# Shaping a nanobody against a GIY-YIG domain

A glutamate projects from one helix of our target, a turn away from a histidine. Around it lie short strands, glycine-rich loops and several arginines. The target is a GIY-YIG domain-containing protein from a Dehalococcoidia bacterium, and the binder is a nanobody (VHH).

Target sequence: MARNVYVLLNFTRKERYYGTTEKPVRQRVKEQRSGGTIAIRHWNWARDDIRYRTLATGLPDSKAIEKAHKLESRKPPKGWKTIQTGGR

Starting nanobody: QVQLQESGGGLVQPGGSLRLSCAASGSVSSIRETGWYRQPPGKQREWVATIDGDGITLYADSVKGRFAISRDNAKNTVYLQMNDLKPEDTAVYYCNALERVPDSWGQGTQVTVSS

A model of the two together, with the target as the first chain:
């Protein structure tokens, strides 16, 4: 199954979150607005300025996950933080 | 790369308890958060509970105080302890590891709460 890499950007809090999904990114983000993602449980989807970007499409599962981990480890732009999850 | 398998469903009377298991195999180190979801008859799948690698938990309002999600790292298994079960908890229950495994849903495990 092809897997996409995306980022959520919370401009209100200056926080970013990297994810992967085999769904269209638009559809995955819609699901996340409904809750259930611990790493961003403090985000207020109704009031925060949250945007997303697709970073890669059509990758093998292992490559998409590897890319997301690599992106997550990079230094964020000044003033921004990368959300770290409890998983490895 | 990662496989998840649900088990532990069954038929139970209202007020009863069940424990569901979500066993992970393969590249389990890539799992960040594991969630339980359920699909009641004729309804859309809905989120139930999530646990992360640090043991942080999150619950849907409808199950708070009755359900407890936990993890056994030695067995690579996430559990959903369901107490004080009600007819409205009747559903097929699925587990999925958010963001870092295929989004395909397995067969699930049927929970039926019937008086």
């Amino acid at each position: 199954m092809a897997r996409n890499v995306y980022v959520l950007l919370n401009f209100t809090r200056k926080e970013r979150y990297y994810g992967t999904t085999e769904k269209p990114v638009r559809q995955r983000v819609k699901e996340q607005r409904s809750g259930g993602t611990i790493a961003i449980r403090h985000w207020n989807w109704a009031r925060d300025d949250i945007r997303y970007r697709t970073l890669a499409t059509g990758l093998p599962d292992s490559k998409a996950i590897e890319k997301a981990h690599k992106l997550e480890s990079r230094k964020p732009p000044k003033g921004w933080k990368t959300i770290q999850t409890g998983g490895r | 790369q990662v496989q998840l398998q649900e088990s532990g469903g069954g038929l139970v009377q209202p007020g009863g308890s069940l424990r569901l298991s979500c066993a992970a195999s393969g590249s389990v180190s890539s799992i960040r958060e594991t969630g339980w979801y359920r699909q009641p008859p004729g309804k859309q799948r809905e989120w139930v509970a999530t646990i992360d690698g640090d043991g942080i938990t999150l619950y849907a309002d409808s199950v708070k105080g009755r359900f407890a999600i936990s993890r056994d790292n030695a067995k690579n298994t996430v559990y959903l302890q369901m107490n004080d079960l009600k007819p409205e908890d009747t559903a097929v229950y699925y587990c999925n590891a958010l963001e870092r495994v295929p989004d395909s849903w397995g067969q699930g495990t049927q929970v039926t709460v019937s008086s």

Residues are numbered sequentially along each chain, without an antibody numbering scheme. All structures and binding effects here are model predictions, so experiments might show something different.

At the start, the binder's CDR3 lies against the target's strands and the helix bearing H69 and E72. CDR1 reaches the target's C-terminal tail and, with CDR2, the loop around I38. Each mutant is made from the best design so far, the working design, and compared with it.

## 1. E33Q

The binder's E33, in CDR1, rests against target T37 and I38 and hydrogen-bonds to the backbone of I38 and A39. Status of E33Q: predicted affinity falls far below that of the working design.

The mutant cannot be placed reliably. In this arrangement, a carboxylate may suit the loop's backbone NH groups better than an amide does. E33 stays.

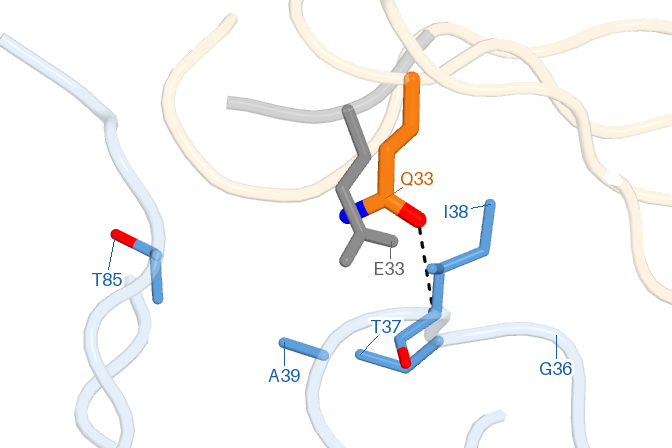
E33Q beside target G36, T37, I38, A39 and T85, with the old side chain gray, the new one orange and target residues blue, as in all close-ups. These views use one predicted model apiece and draw its polar contacts as dashes; the discussion ignores those that don't recur across predictions.

## 2. L58D

In CDR2, L58 leans on target G36, I38 and R41. Due to L58D, the modelled interaction is undermined.

No dependable pose emerges. Aspartate might in principle pair with R41, but losing a hydrophobic neighbor for I38 probably costs more. We keep leucine.

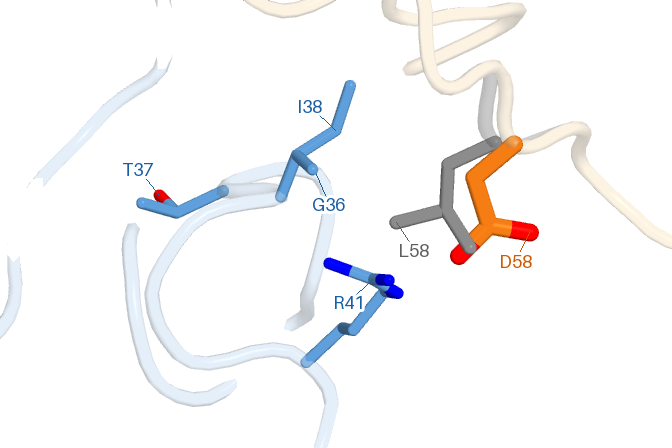
L58D laid onto the earlier design's pose, with target G36, T37, I38 and R41.

## 3. R32T

R32 of CDR1 forms a salt bridge with target E72, hydrogen-bonds to T85 and lies along T85 and G87. Following R32T, predicted affinity for the target decreases sharply.

The mutant's position is uncertain. Threonine is short and neutral, and presumably cannot span helix and tail as arginine does. The mutation is dropped.

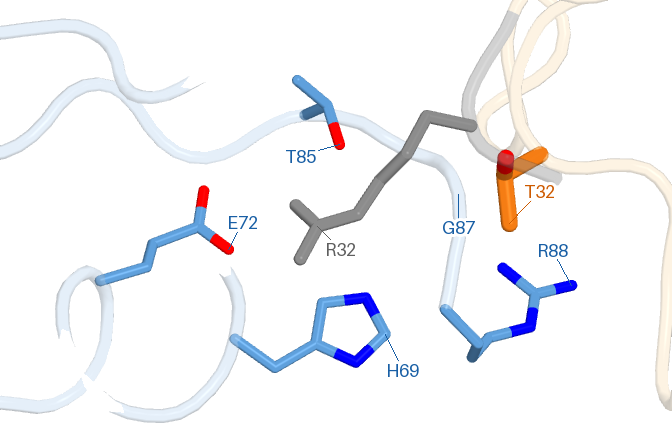
R32T laid onto the earlier design's pose, near target H69, E72, T85, G87 and R88.

## 4. R100N

R100 of CDR3 follows a target helix, touching I65, hydrogen-bonding to H69 and forming a salt bridge with E72. Bottom line on R100N: much poorer predicted binding.

The model finds no convincing placement. Asparagine can make hydrogen bonds, but it lacks the reach and charge that this helix seems to reward. R100 remains.

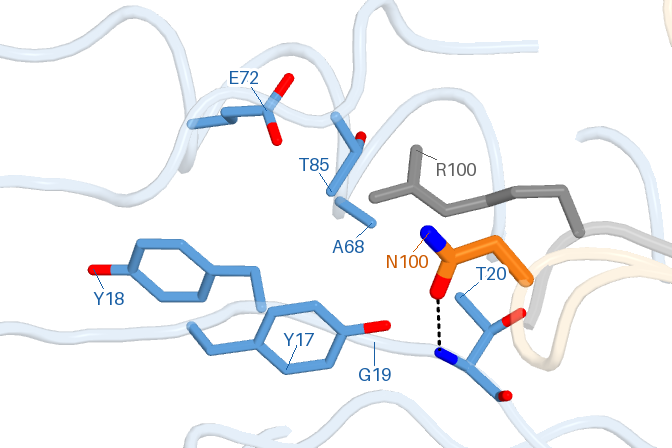
R100N among target Y17, G19, T20, A68, E72 and T85.

## 5. R100K

Lysine now replaces the same arginine, the partner of target I65, H69 and E72. Status of R100K: computed affinity is greatly diminished.

Again the pose is unresolved, so positive charge alone appears insufficient. Arginine's flat guanidinium can engage several partners at once, which lysine's compact tip may fail to reproduce. The working design is unchanged.

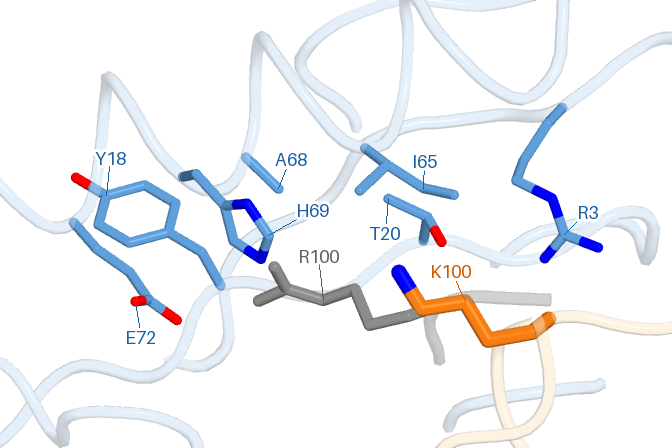
R100K with target T20, I65, A68, H69 and E72.

## 6. S29W

S29 of CDR1 only grazes target R88, at the end of the tail. Due to S29W, the interaction is predicted to weaken.

There is no trustworthy pose, and so slight an original contact explains little. The bulky indole may crowd the tail or disturb CDR1 itself. Serine stays.

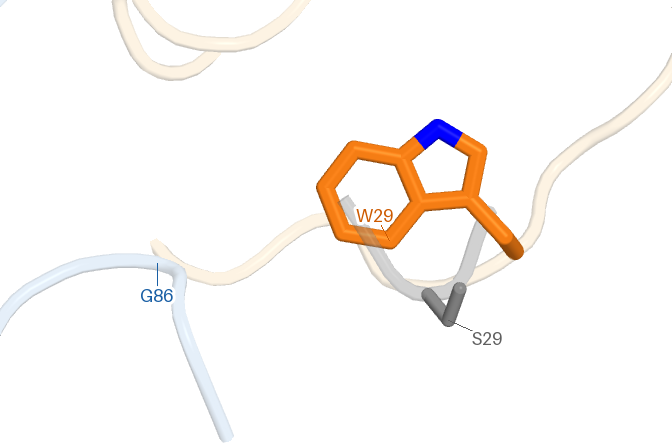
S29W near target G86.

## 7. D103R

D103 of CDR3 makes a salt bridge with target R3 and hydrogen bonds with T21 and E22, although it also sits close to E22's negative charge. With D103R, expected affinity drops far below that of the working design.

The mutant does not settle into a clear pose. Reversing the charge could relieve repulsion from E22, but it likely turns attraction to R3 into repulsion. We keep aspartate.

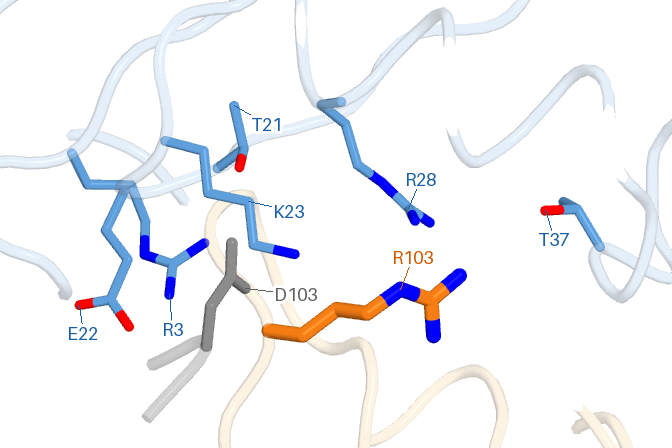
D103R laid onto the earlier design's pose, with target R3, T21, E22, K23 and R28.

## 8. E99Q

E99 of CDR3 lies over target Y17 and G19, hydrogen-bonds to Y6, T20 and Q32, and forms a salt bridge with R28. Bottom line on E99Q: far weaker binding in the model.

Its placement is too doubtful to read contacts from. Glutamine preserves the size, so the likely cost is the lost charge beside R28 and the exchange of an acceptor for a donor. E99 is kept.

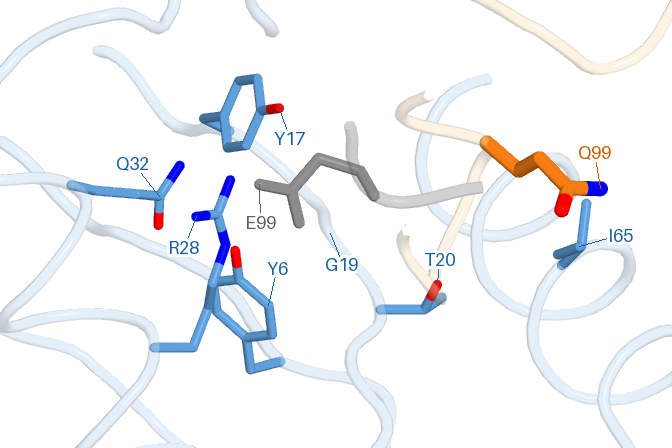
E99Q laid onto the earlier design's pose, among target Y6, Y17, G19, T20, R28 and Q32.

## 9. R100I

Isoleucine takes the place of the binder's R100, which runs past target I65 to H69 and E72. Status of R100I: predicted affinity is heavily reduced.

No reliable complex results. A hydrophobic side chain might suit I65, but it offers nothing to the polar partners. Like asparagine and lysine, it apparently replaces only part of what arginine does, and it is discarded.

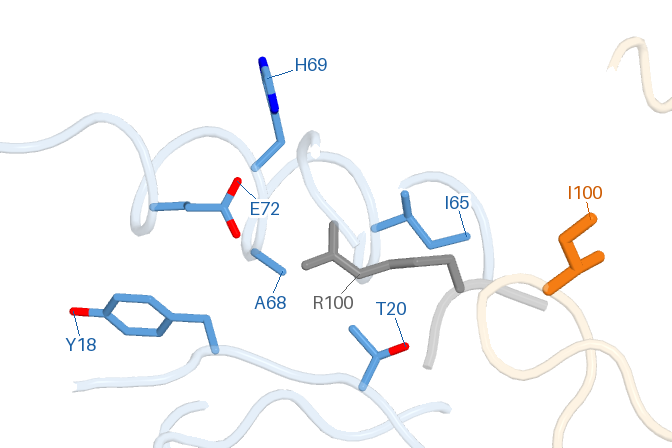
R100I beside target T20, I65, A68, H69 and E72.

## 10. P102S

P102 of CDR3 makes only glancing contact with target R3, E22 and D61. Due to P102S, the predicted interaction is strongly reinforced.

S102 hydrogen-bonds to target T20, and the pose shifts. The binder's R32 gains hydrogen bonds to target Q84 and the T85 backbone, and trades contact with G87 for G86. Its E99 loses the bond to target Y6, and its L58 leaves target G36.

Proline restricts the backbone and has no NH to donate. Serine probably both frees CDR3 to reseat and supplies a polar partner for the strand. This mutant becomes the working design.

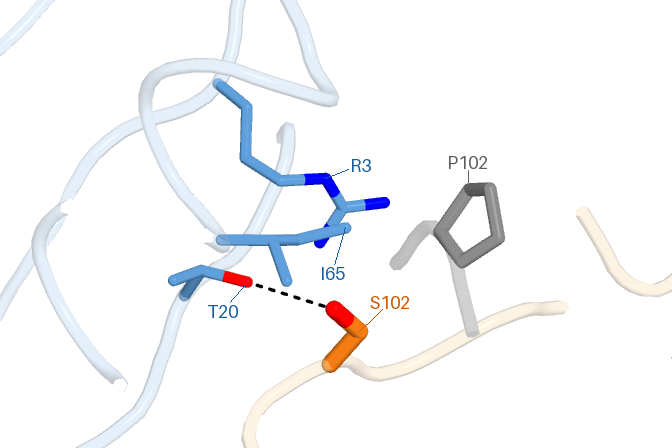
P102S with the old binder laid onto the new pose, near target R3, T20 and I65.

## 11. E33Q

In the shifted pose, the binder's E33 touches target T37, I38 and T85, and still hydrogen-bonds to the backbone of I38 and A39. Following E33Q, predicted affinity increases over the working design.

Q33 bonds to the backbone of target G36 and I38 and stays against I38. The binder's framework gains contacts too: Y37 hydrogen-bonds to the target's G35 backbone, W47 bonds through its own backbone to S34, and R45 forms a salt bridge with E31. Binder I56 loses touch with target R41.

An amide both donates and accepts hydrogen bonds, which may fit the loop as it is now presented. The same mutation was very costly with P102 present, so its value depends on context. We carry Q33 forward with S102.

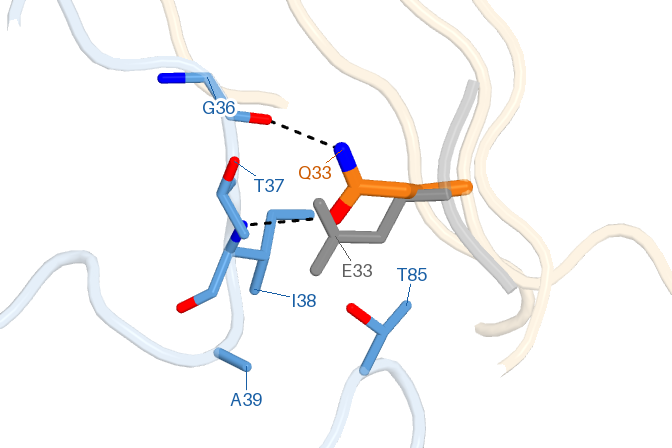
E33Q against target G36, T37, I38, A39 and T85.

## 12. R32G

The binder's R32 now lies along target T85 and G86, hydrogen-bonding to Q84 and the T85 backbone. Bottom line on R32G: binding is expected to be much poorer.

The model cannot place this mutant with assurance. Glycine removes the whole side chain and may loosen CDR1. Together with R32T, this suggests that holding the tail takes a long hydrogen-bond donor. R32 stays.

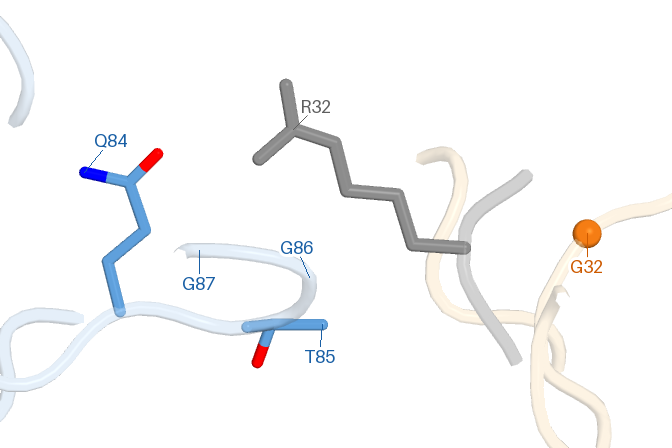
R32G laid onto the earlier design's pose, beside target Q84, T85, G86 and G87.

## 13. R100N

In the current working design, R100 contacts target H69 and Q84 and retains its salt bridge with E72. Status of R100N: modelled affinity is severely diminished.

N100 touches target H69 and T85, but the salt bridge is gone. The binder's R32 also loses its hold on target Q84 and T85, bonding to the G86 backbone instead. New contacts from binder V101 to target T85 and from S102 to R3 evidently do not compensate. Arginine seems to matter in both poses, and we keep it.

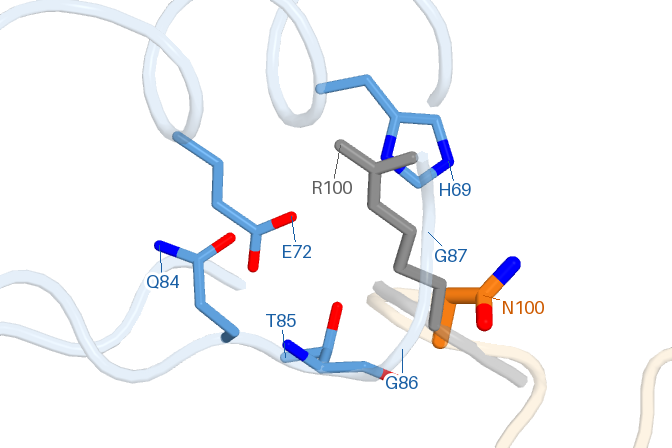
R100N with target H69, E72, Q84, T85 and G86.

## 14. D103T

The binder's D103 now forms salt bridges with both target R3 and R28 and hydrogen-bonds to T21, with the like charge of E31 nearby. Due to D103T, the computed interaction is badly undermined.

No well-defined pose is found. Threonine can hydrogen-bond but cannot balance two arginines. As with D103R, losing the negative charge is the likely problem, so D103 remains.

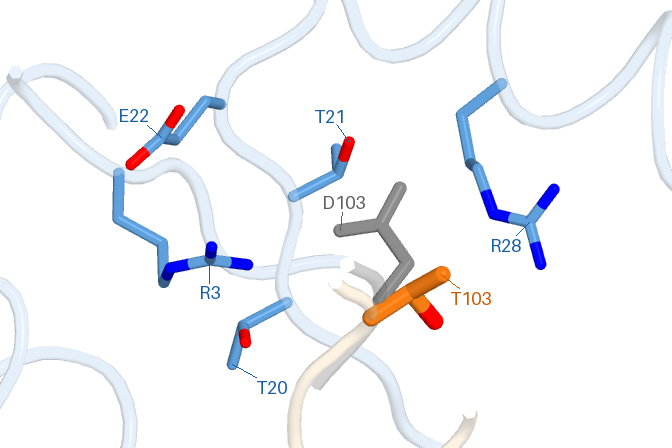
D103T laid onto the earlier design's pose, among target R3, T20, T21, E22 and R28.

## 15. L98Q

L98 of CDR3 nestles against target T37 and T85, linking the loop and the tail. After L98Q, predicted affinity decreases steeply.

Q98 merely brushes target Y17, R28 and T85. Binder Q33 no longer rests on target I38, and the framework's hydrogen bonds to G35 and S34 disappear, although CDR2 gains contacts with G36, I38 and R41. A polar amide is probably a poor match for the threonine methyl groups. Leucine is kept.

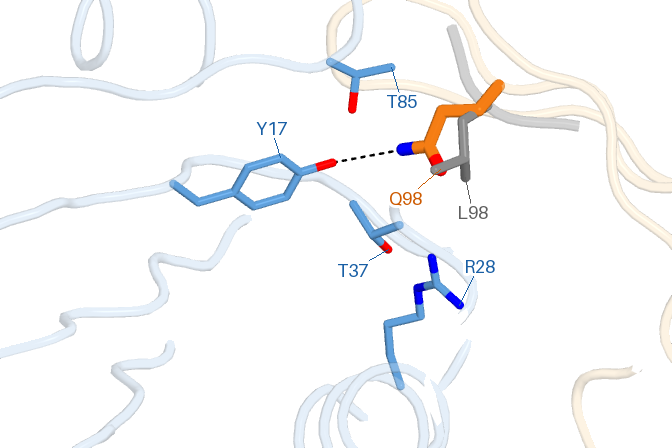
L98Q near target Y17, R28, T37 and T85.

## 16. S102T

The binder's S102 hydrogen-bonds to target T20. Bottom line on S102T: predicted binding is essentially unaffected.

T102 makes the same bond. Binder R100 gains a hydrogen bond to target Q84, while binder D54 loses a salt bridge with target R88. The shared hydroxyl plausibly does the job, with room for an extra methyl. With no clear gain, serine stays.

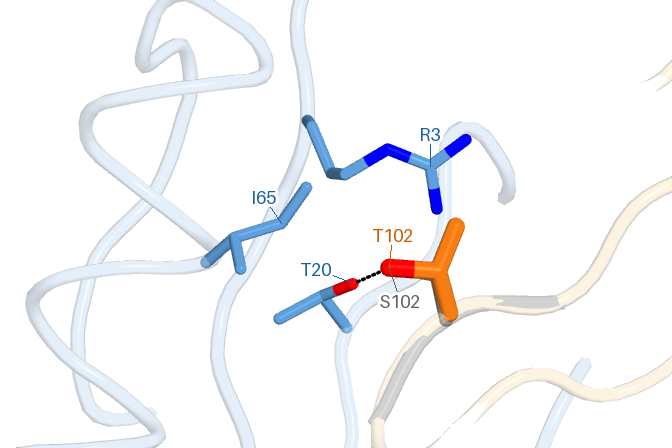
S102T beside target R3, T20 and I65.

## 17. L98M

Methionine replaces the binder's L98 between target T37 and T85. Status of L98M: expected affinity is lower than the working design's.

M98 keeps contact with T85 but not T37. Further along CDR3, V101 and S102 lose contacts with target T20, and D103 loses its bond to T21. Methionine costs less than glutamine, suggesting that hydrophobicity helps but leucine's branched shape also counts. L98 stays.

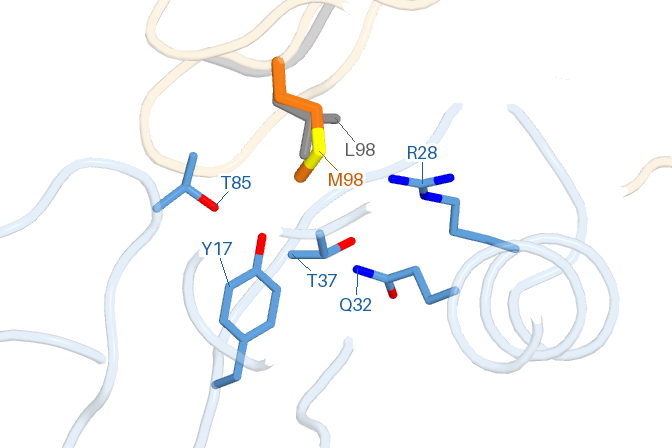
L98M with target Y17, R28, Q32, T37 and T85.

## What this target wants from a binder

The best design is mutant 11, carrying P102S and E33Q. It is predicted to bind far better than the starting nanobody, and its interface is modelled with confidence.

Final nanobody: QVQLQESGGGLVQPGGSLRLSCAASGSVSSIRQTGWYRQPPGKQREWVATIDGDGITLYADSVKGRFAISRDNAKNTVYLQMNDLKPEDTAVYYCNALERVSDSWGQGTQVTVSS

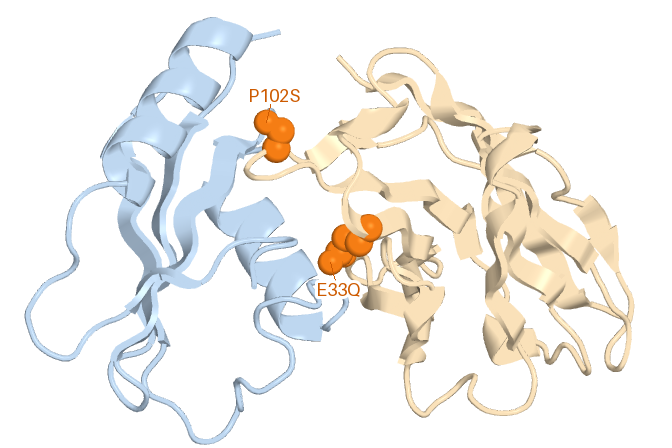
The whole final complex, with the target pale blue, the binder pale orange and side chains that differ from the start as orange spheres.

The predictions favor a CDR3 that matches the target's charges: arginine at binder position 100 for target E72, and aspartate at 103 for target R3 and R28. Between them, position 102 does best with a small hydroxyl side chain, serine or threonine, facing target T20. Leucine is preferred at binder position 98, against target T37 and T85.

In CDR1, the predictions favor arginine at 32 along the target's tail, and glutamine at 33 against the G36–I38 loop, though only once P102S is present. Framework Y37, R45 and W47 extend the interface across the target's E31–G36 stretch, but their contribution is not tested directly.

The predictions argue against proline at binder position 102, shorter residues at 32 or 100 (even lysine at 100), loss of the negative charge at 103, and glutamine or methionine at 98. In the starting pose they also disfavor tryptophan at 29, aspartate at 58 and glutamine at 99. Since a shift in pose can change what a position prefers, those three cautions may not carry over.